Mutating a minibinder against a GNAT family acetyltransferase

The target is an N-acetylglutamate synthase-like GNAT family acetyltransferase from Stella.

Target sequence: MIAGLRRATAVDATRVAALVDRSYGHYVARIGQKPYPMTVDYAEAIQAMRGFVVEREHRLVGFLLLEATRDHMMVENVAIDPGHQGTGMGRALMELAEAEALGAGLTELRLYTHQMMTENQAIYRRLGYVEYERKVVGGRPRVYMCKTLSRRHV

Starting binder: MIEELLDEFFEKFKKFLAGDEDVKNEVYELMQKLKKAAKEKGPITIEQINKKKVPEGMSKEELKLLIEYINSGGNVYFIIRKLYNENQERRAR

Structure prediction before any mutation:
Amino acid sequence: MIAGLRRATAVDATRVAALVDRSYGHYVARIGQKPYPMTVDYAEAIQAMRGFVVEREHRLVGFLLLEATRDHMMVENVAIDPGHQGTGMGRALMELAEAEALGAGLTELRLYTHQMMTENQAIYRRLGYVEYERKVVGGRPRVYMCKTLSRRHV
Amino acid sequence: MIEELLDEFFEKFKKFLAGDEDVKNEVYELMQKLKKAAKEKGPITIEQINKKKVPEGMSKEELKLLIEYINSGGNVYFIIRKLYNENQERRAR
């Protein structure tokens, strides 16, 4: 249960883009280019995919974007306002992603992160994600991770 | 050059249609770049497309629809998903 959680709609797109910019902006200097999430048209993505926002005091502080495929759920984006990082919101959004995957009949989640975003890799590893591939795609060194869900939830 | 961007798009799109899901977001990103180029520099025409780069089995109607989405500023996720699903249905038969 996440206070302020709701489905994203296209009217959220500008505020989502702003949240993404706040959440990823410091990585631009580290990696020398915009991370993929900062290049996305969120009005289009929200219409085509399954998005959620966390709204508190009329401000978006969390965003989750999911795309179901035939055999896995792709976590396209998890963005947390810098002032709300370290509060457990990221874990709660990833638990939501896992519940959404199970509700869609999928037992595998996949994601990737930039190789230099080592904080994210550590977080996903603690959540039970395992690396399965590294490769450079479009000039971006990526670490691909996945998690297989069990129908037994203990 | 728009032709170079088109070549890169079709190279990645072929891989995506063949099942390489790792390039999916790059396909979306290249589509957004193509839409921006079409808006700024004028519609993409069939003569700008390197026919050797077009995915094998992609119909003329599918190619025209893709170009129309790029030129009109349509939703890249809808058209790419549509073409991907139609390709998968052809392969499953």
């Amino acid at each position: 249960m996440i206070a302020g959680l709701r489905r994203a709609t296209a009217v959220d797109a500008t505020r989502v883009a702003a949240l993404v910019d706040r959440s990823y902006g410091h990585y631009v200097a580290r990696i020398g280019q915009k991370p993929y999430p900062m290049t996305v048209d969120y009005a289009e993505a929200i219409q085509a995919m399954r998005g959620f926002v966390v709204e508190r005091e009329h401000r978006l502080v969390g965003f989750l974007l999911l795309e179901a495929t035939r055999d896995h759920m792709m976590v396209e984006n998890v963005a947390i306002d810098p002032g709300h990082q370290g509060t457990g919101m990221g874990r709660a959004l990833m638990e939501l992603a896992e519940a959404e995957a199970l509700g869609a009949g999928l037992t595998e989640l996949r994601l990737y992160t930039h190789q230099m975003m080592t904080e994210n890799q550590a977080i996903y590893r603690r959540l039970g994600y395992v690396e399965y591939e590294r490769k450079v795609v479009g000039g971006r060194p990526r670490v691909y991770m996945c998690k297989t869900l069990s129908r037994r939830h203990v | 050059m728009i032709e170079e961007l088109l070549d890169e798009f079709f190279e990645k799109f072929k891989k995506f249609l063949a099942g390489d899901e790792d390039v999916k977001n790059e396909v979306y990103e290249l589509m957004q770049k193509l839409k921006k180029a079409a808006k700024e520099k004028g519609p993409i025409t069939i003569e700008q497309i390197n026919k050797k780069k077009v995915p094998e089995g992609m119909s003329k109607e599918e190619l025209k629809l893709l170009i129309e989405y790029i030129n009109s500023g349509g939703n890249v996720y809808f058209i790419i998903r549509k073409l991907y699903n139609e390709n998968q249905e052809r392969r499953a038969r």

All structures here are modeled, and every verdict on binding is a prediction drawn from the modeled interface, not a measurement.

Problem. Binder Arg81, in helix 4, forms a salt bridge with target Glu67, rests against target Ala48 and hydrogen-bonds to its backbone. What does Arg81Ala do?

Solution. It brings a large predicted loss, so the starting binder remains the working design. The variant cannot be placed reliably on the target. Alanine cannot make arginine's polar contacts, which may matter in this version of the interface, but the cause is uncertain.

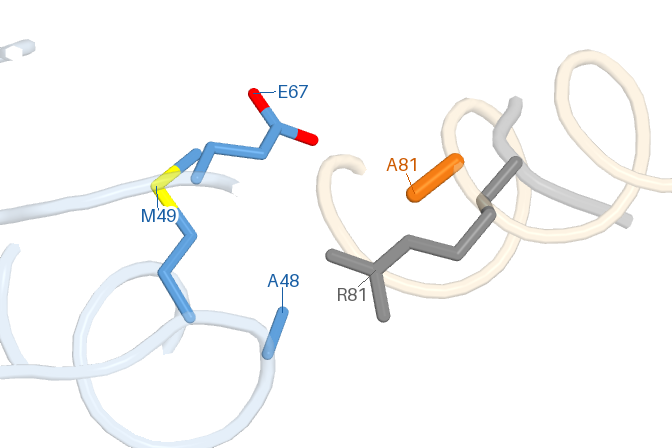
Arg81Ala near target Ala48, Met49 and Glu67, with the old side chain gray, the new one orange and target residues blue. These views use one predicted model apiece and draw its polar contacts as dashes; the discussion ignores those that don't recur across predictions.

Problem. Binder Asn25, in helix 2, lies against target Tyr36 and hydrogen-bonds to target Tyr112. How does Asn25His fare?

Solution. It is a better predicted binder and becomes the working design. Histidine packs against both tyrosines, keeps the hydrogen bond and adds another to target Glu76. Its ring probably fills this site more fully than the small amide.

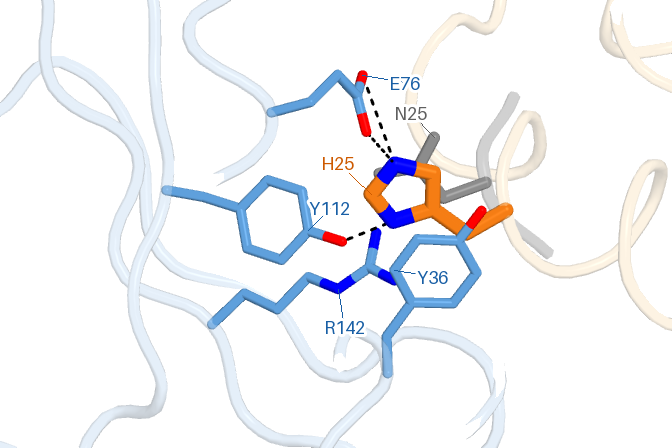
Asn25His among target Tyr36, Glu76, Tyr112 and Arg142.

Problem. Binder His25 now touches target Tyr36, Tyr112 and Glu76. What follows from His25Glu?

Solution. The variant comes out behind in the prediction, and histidine stays. Glutamate keeps the tyrosine contacts and forms a salt bridge with target Arg142, but sits close to the negative target Glu76. Binder Tyr28 also loses its hydrogen bond to target Glu67. Charge repulsion plausibly outweighs the new bridge.

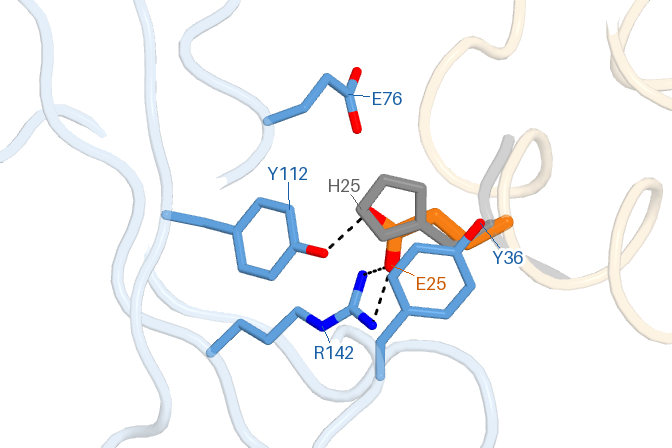
His25Glu among target Tyr36, Glu76, Tyr112 and Arg142.

Problem. Binder Val76, in helix 4, hydrogen-bonds through its backbone to target Glu44. What is the effect of Val76Asn?

Solution. It is predicted to destabilize the complex severely and is dropped. No dependable binding arrangement emerges. A backbone bond does not require valine, so the contacts leave this unexplained; perhaps the hydrophobic side chain holds the helix in position.

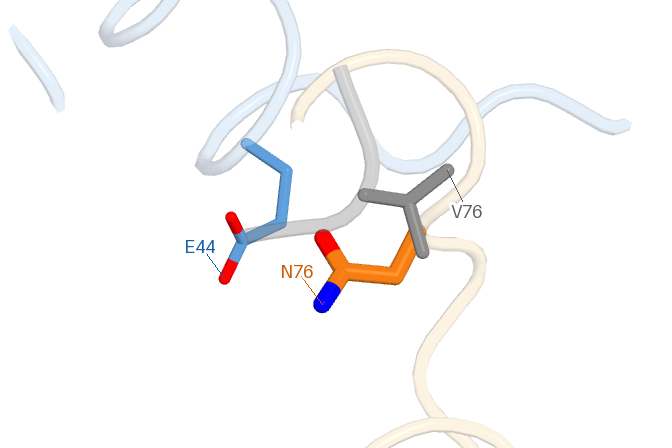
Val76Asn beside target Glu44.

Problem. Binder Asn85, in helix 4, has no consistent contact with the target. Does Asn85Asp matter?

Solution. Yes, it gives a predicted gain and joins the working design. Aspartate only grazes target Arg70. Attraction between opposite charges may help, though so faint a contact is weak evidence.

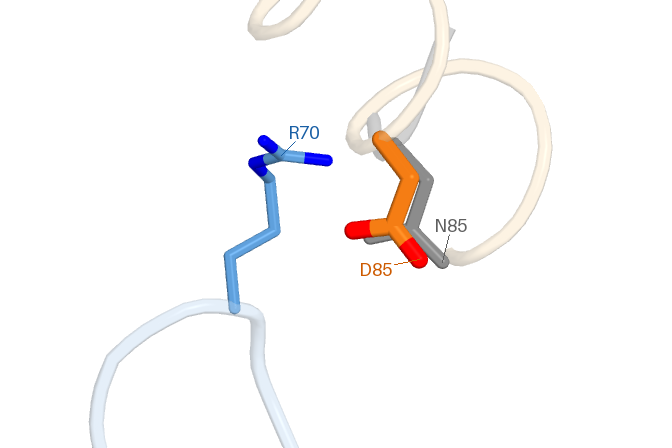
Asn85Asp near target Arg70.

Problem. Binder Gln88, in helix 4, leans on target Arg70. How does Gln88Ile compare?

Solution. The prediction is about level, and glutamine stays. Isoleucine leans on the same arginine, suggesting that either side chain can supply this contact. Elsewhere, binder His25 trades its hydrogen bond with target Tyr112 for bonding and packing with target Arg142, and binder Glu26 bonds to the backbone of target Gly138.

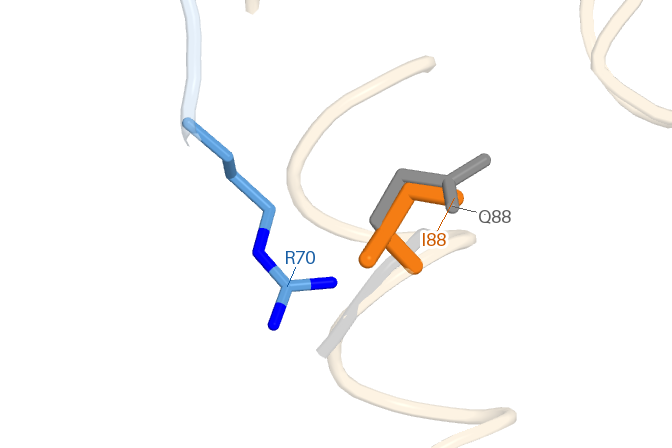
Gln88Ile beside target Arg70.

Problem. Binder Asn75, in a loop, sits against target Glu44 and hydrogen-bonds to its backbone. What happens with Asn75Glu?

Solution. The variant is a far poorer predicted binder and is set aside. Glutamate loses both contacts and lies against target Gln47 instead. Unlike an amide, its carboxylate cannot donate a hydrogen bond, a likely cause that repulsion from target Glu44 may compound.

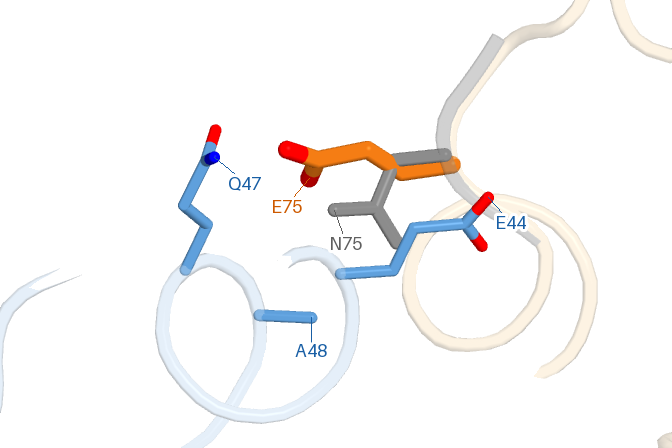
Asn75Glu near target Glu44, Gln47 and Ala48.

Problem. Binder His25 packs against target Tyr36 and Tyr112 and hydrogen-bonds to target Glu76 and Tyr112. With Asp85 now in the binder, what does the reversal His25Asn do?

Solution. It is predicted to be harmful, so histidine remains. Asparagine gives up the packing against target Tyr112 and the bond to target Glu76, again suggesting that it fills the site less well.

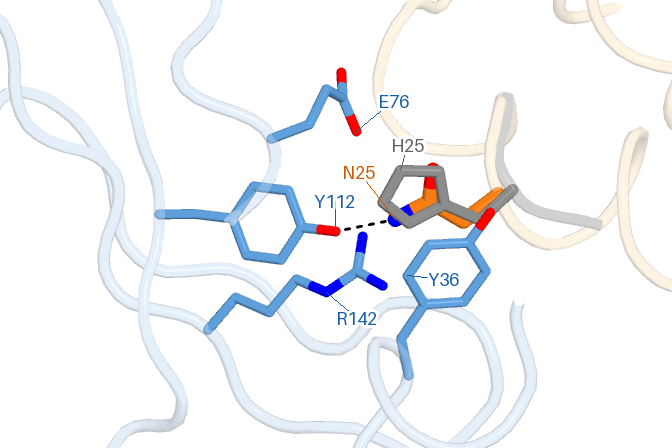
His25Asn among target Tyr36, Glu76, Tyr112 and Arg142.

Problem. In the working design, binder Arg81 pairs with target Glu67 and touches target Thr69. How does Arg81Ser fare?

Solution. It is predicted to be harmless but brings no gain and is not kept. Serine just brushes target Glu67, while binder His25 and Glu26 shift their contacts as they do with Gln88Ile. The salt bridge thus seems dispensable here. The contrast with alanine could reflect serine's polarity or the mutations adopted since, and these variants cannot separate the two.

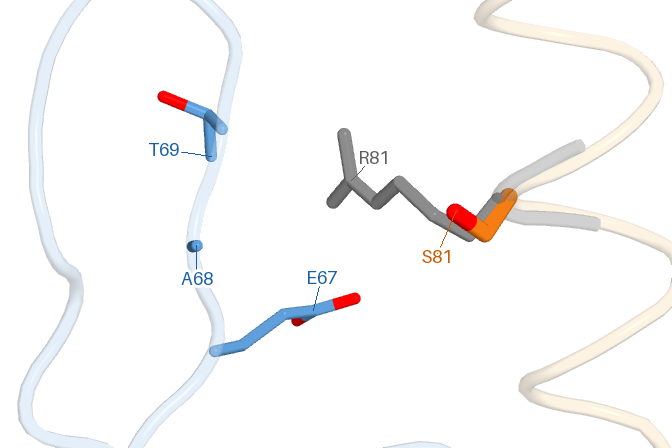
Arg81Ser near target Glu67, Ala68 and Thr69.

Problem. Binder His25 combines packing against target Tyr36 and Tyr112 with hydrogen bonds to target Glu76 and Tyr112. What comes of His25Pro?

Solution. Predicted binding hardly changes, and histidine is retained. Proline forms neither hydrogen bond but nestles against both tyrosines and target Arg142. Binder Glu26 gains salt bridges to target Arg140 and Arg142, and binder Tyr28 meets target Met49. Packing, together with these neighboring contacts, apparently offsets the missing bonds.

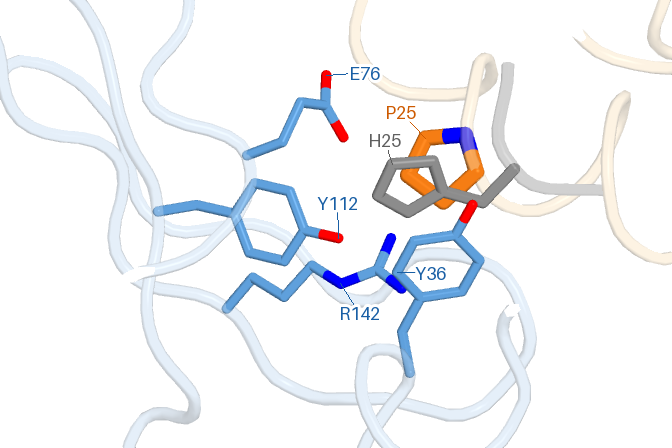
His25Pro among target Tyr36, Glu76, Tyr112 and Arg142.

Problem. Binder Glu29, in helix 2, lies along target Tyr36 and hydrogen-bonds to target Thr39. What does Glu29Asp do?

Solution. It roughly ties in the prediction and is not adopted. The shorter acid only skims target Tyr36, Thr39 and Arg140, while binder His25 switches its hydrogen bond from target Tyr112 to Arg142. Glutamate's full reach appears unnecessary.

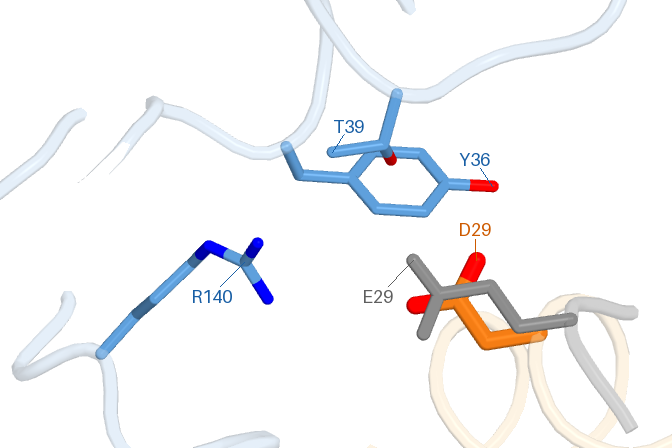
Glu29Asp near target Tyr36, Thr39 and Arg140.

Problem. Binder Asn75 holds target Glu44 through packing and a hydrogen bond to its backbone. How does Asn75Leu, similar in size but nonpolar, compare?

Solution. It comes out far behind in the prediction, and asparagine stays. Leucine preserves the packing but not the bond, and binder His25 again turns from target Tyr112 to bond with Arg142. Both replacements at position 75 lack a side-chain donor, which points to that hydrogen bond as the important feature.

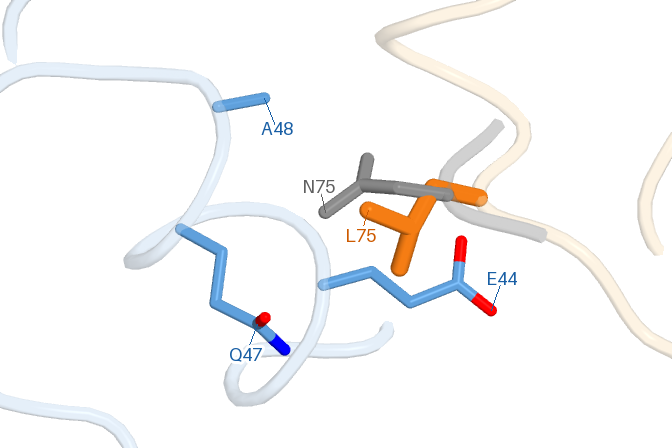
Asn75Leu near target Glu44, Gln47 and Ala48.

Problem. Binder Lys24, in helix 2, forms salt bridges with target Glu67 and Glu76. What is the effect of Lys24Glu?

Solution. The predicted loss is large, so lysine remains. The variant finds no convincing position on the target. Reversing the charge probably turns attraction to this acidic patch into repulsion.

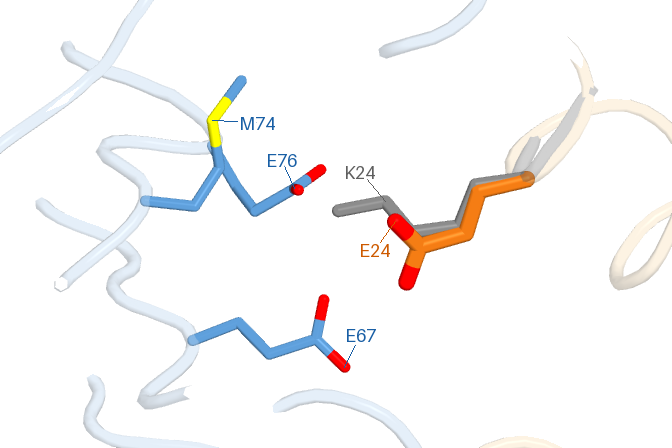
Lys24Glu laid onto the earlier design's pose, near target Glu67, Met74 and Glu76.

Problem. Binder Gly74, in a loop, makes only glancing contact with target Glu44. What follows from Gly74Glu?

Solution. It is predicted to destabilize the complex and is dropped. The contact stays marginal, but binder Tyr77 loses its hydrogen bond to the backbone of target Asp41. Binder Asn75 gains a bond to target Gln47, and binder Tyr77 and Phe78 settle against target Ala48. Replacing flexible glycine may shift the loop, and added negative charge may suit this acidic surface poorly.

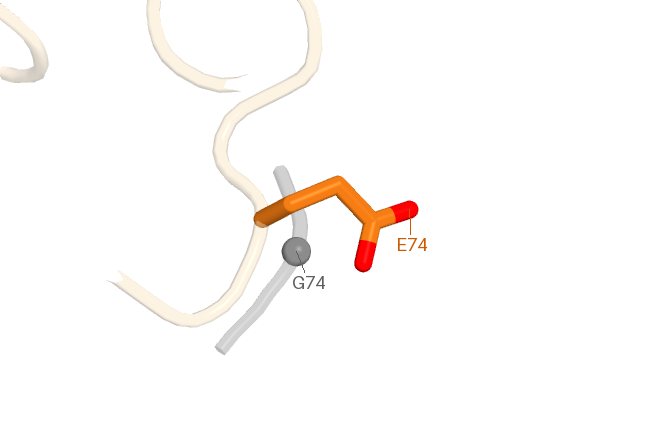
Gly74Glu, with no target residue close enough to be drawn.

Problem. Binder Lys12, in helix 1, makes no lasting contact with the target. How does Lys12Tyr fare?

Solution. It is predicted to be helpful and enters the working design. Tyrosine only brushes target Gly138, too little to explain the result. The benefit may be indirect: the backbone of binder Asp22 gains a hydrogen bond to target Tyr144, and binder Glu26 pairs with target Arg140, although binder Glu21 approaches the like-charged target Asp71.

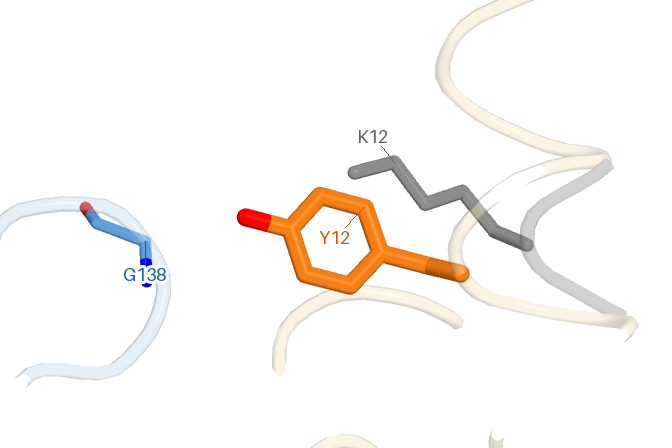
Lys12Tyr near target Gly138.

The best design overall carries Lys12Tyr/Asn25His/Asn85Asp and is a far better predicted binder than the start, with a confidently modeled interface.

Final binder: MIEELLDEFFEYFKKFLAGDEDVKHEVYELMQKLKKAAKEKGPITIEQINKKKVPEGMSKEELKLLIEYINSGGNVYFIIRKLYDENQERRAR

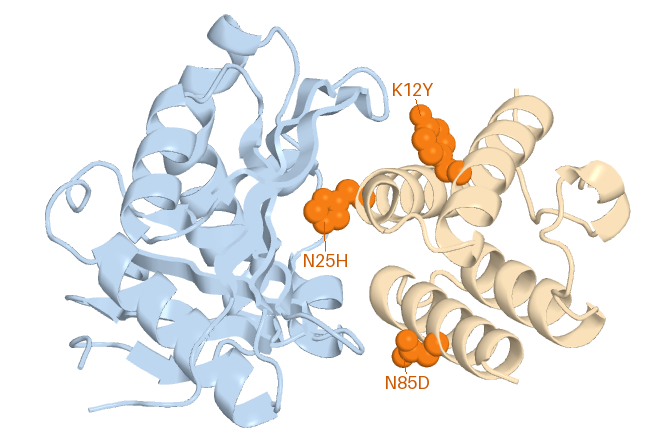
The final complex, with the target pale blue, the binder pale orange and the Lys12Tyr/Asn25His/Asn85Asp side chains as orange spheres.

The predictions favor an interface carried by binder helix 2 and the region where a loop enters helix 4. Binder position 24 wants a positive side chain facing target Glu67 and Glu76. Position 25 wants one that packs against both target Tyr36 and Tyr112 without negative charge, as histidine and proline do. Around target Glu44, the preferred binder residues are Gly74, the hydrogen-bond donor Asn75 and the hydrophobic Val76.

In the final model, binder Tyr28 and Tyr77 cover target Met49, while binder Asp20, Asp22 and Glu26 meet the basic patch of target Lys135, Arg140 and Arg142, though no variant tests these positions. At the margins, the predictions favor binder Tyr12 and Asp85, and tolerate Asp29, Ser81 or Ile88 once His25 and Asp85 are present. They argue against glutamate at binder positions 24, 25, 74 and 75, leucine at 75, asparagine at 76 and, at least in the starting binder, alanine at 81.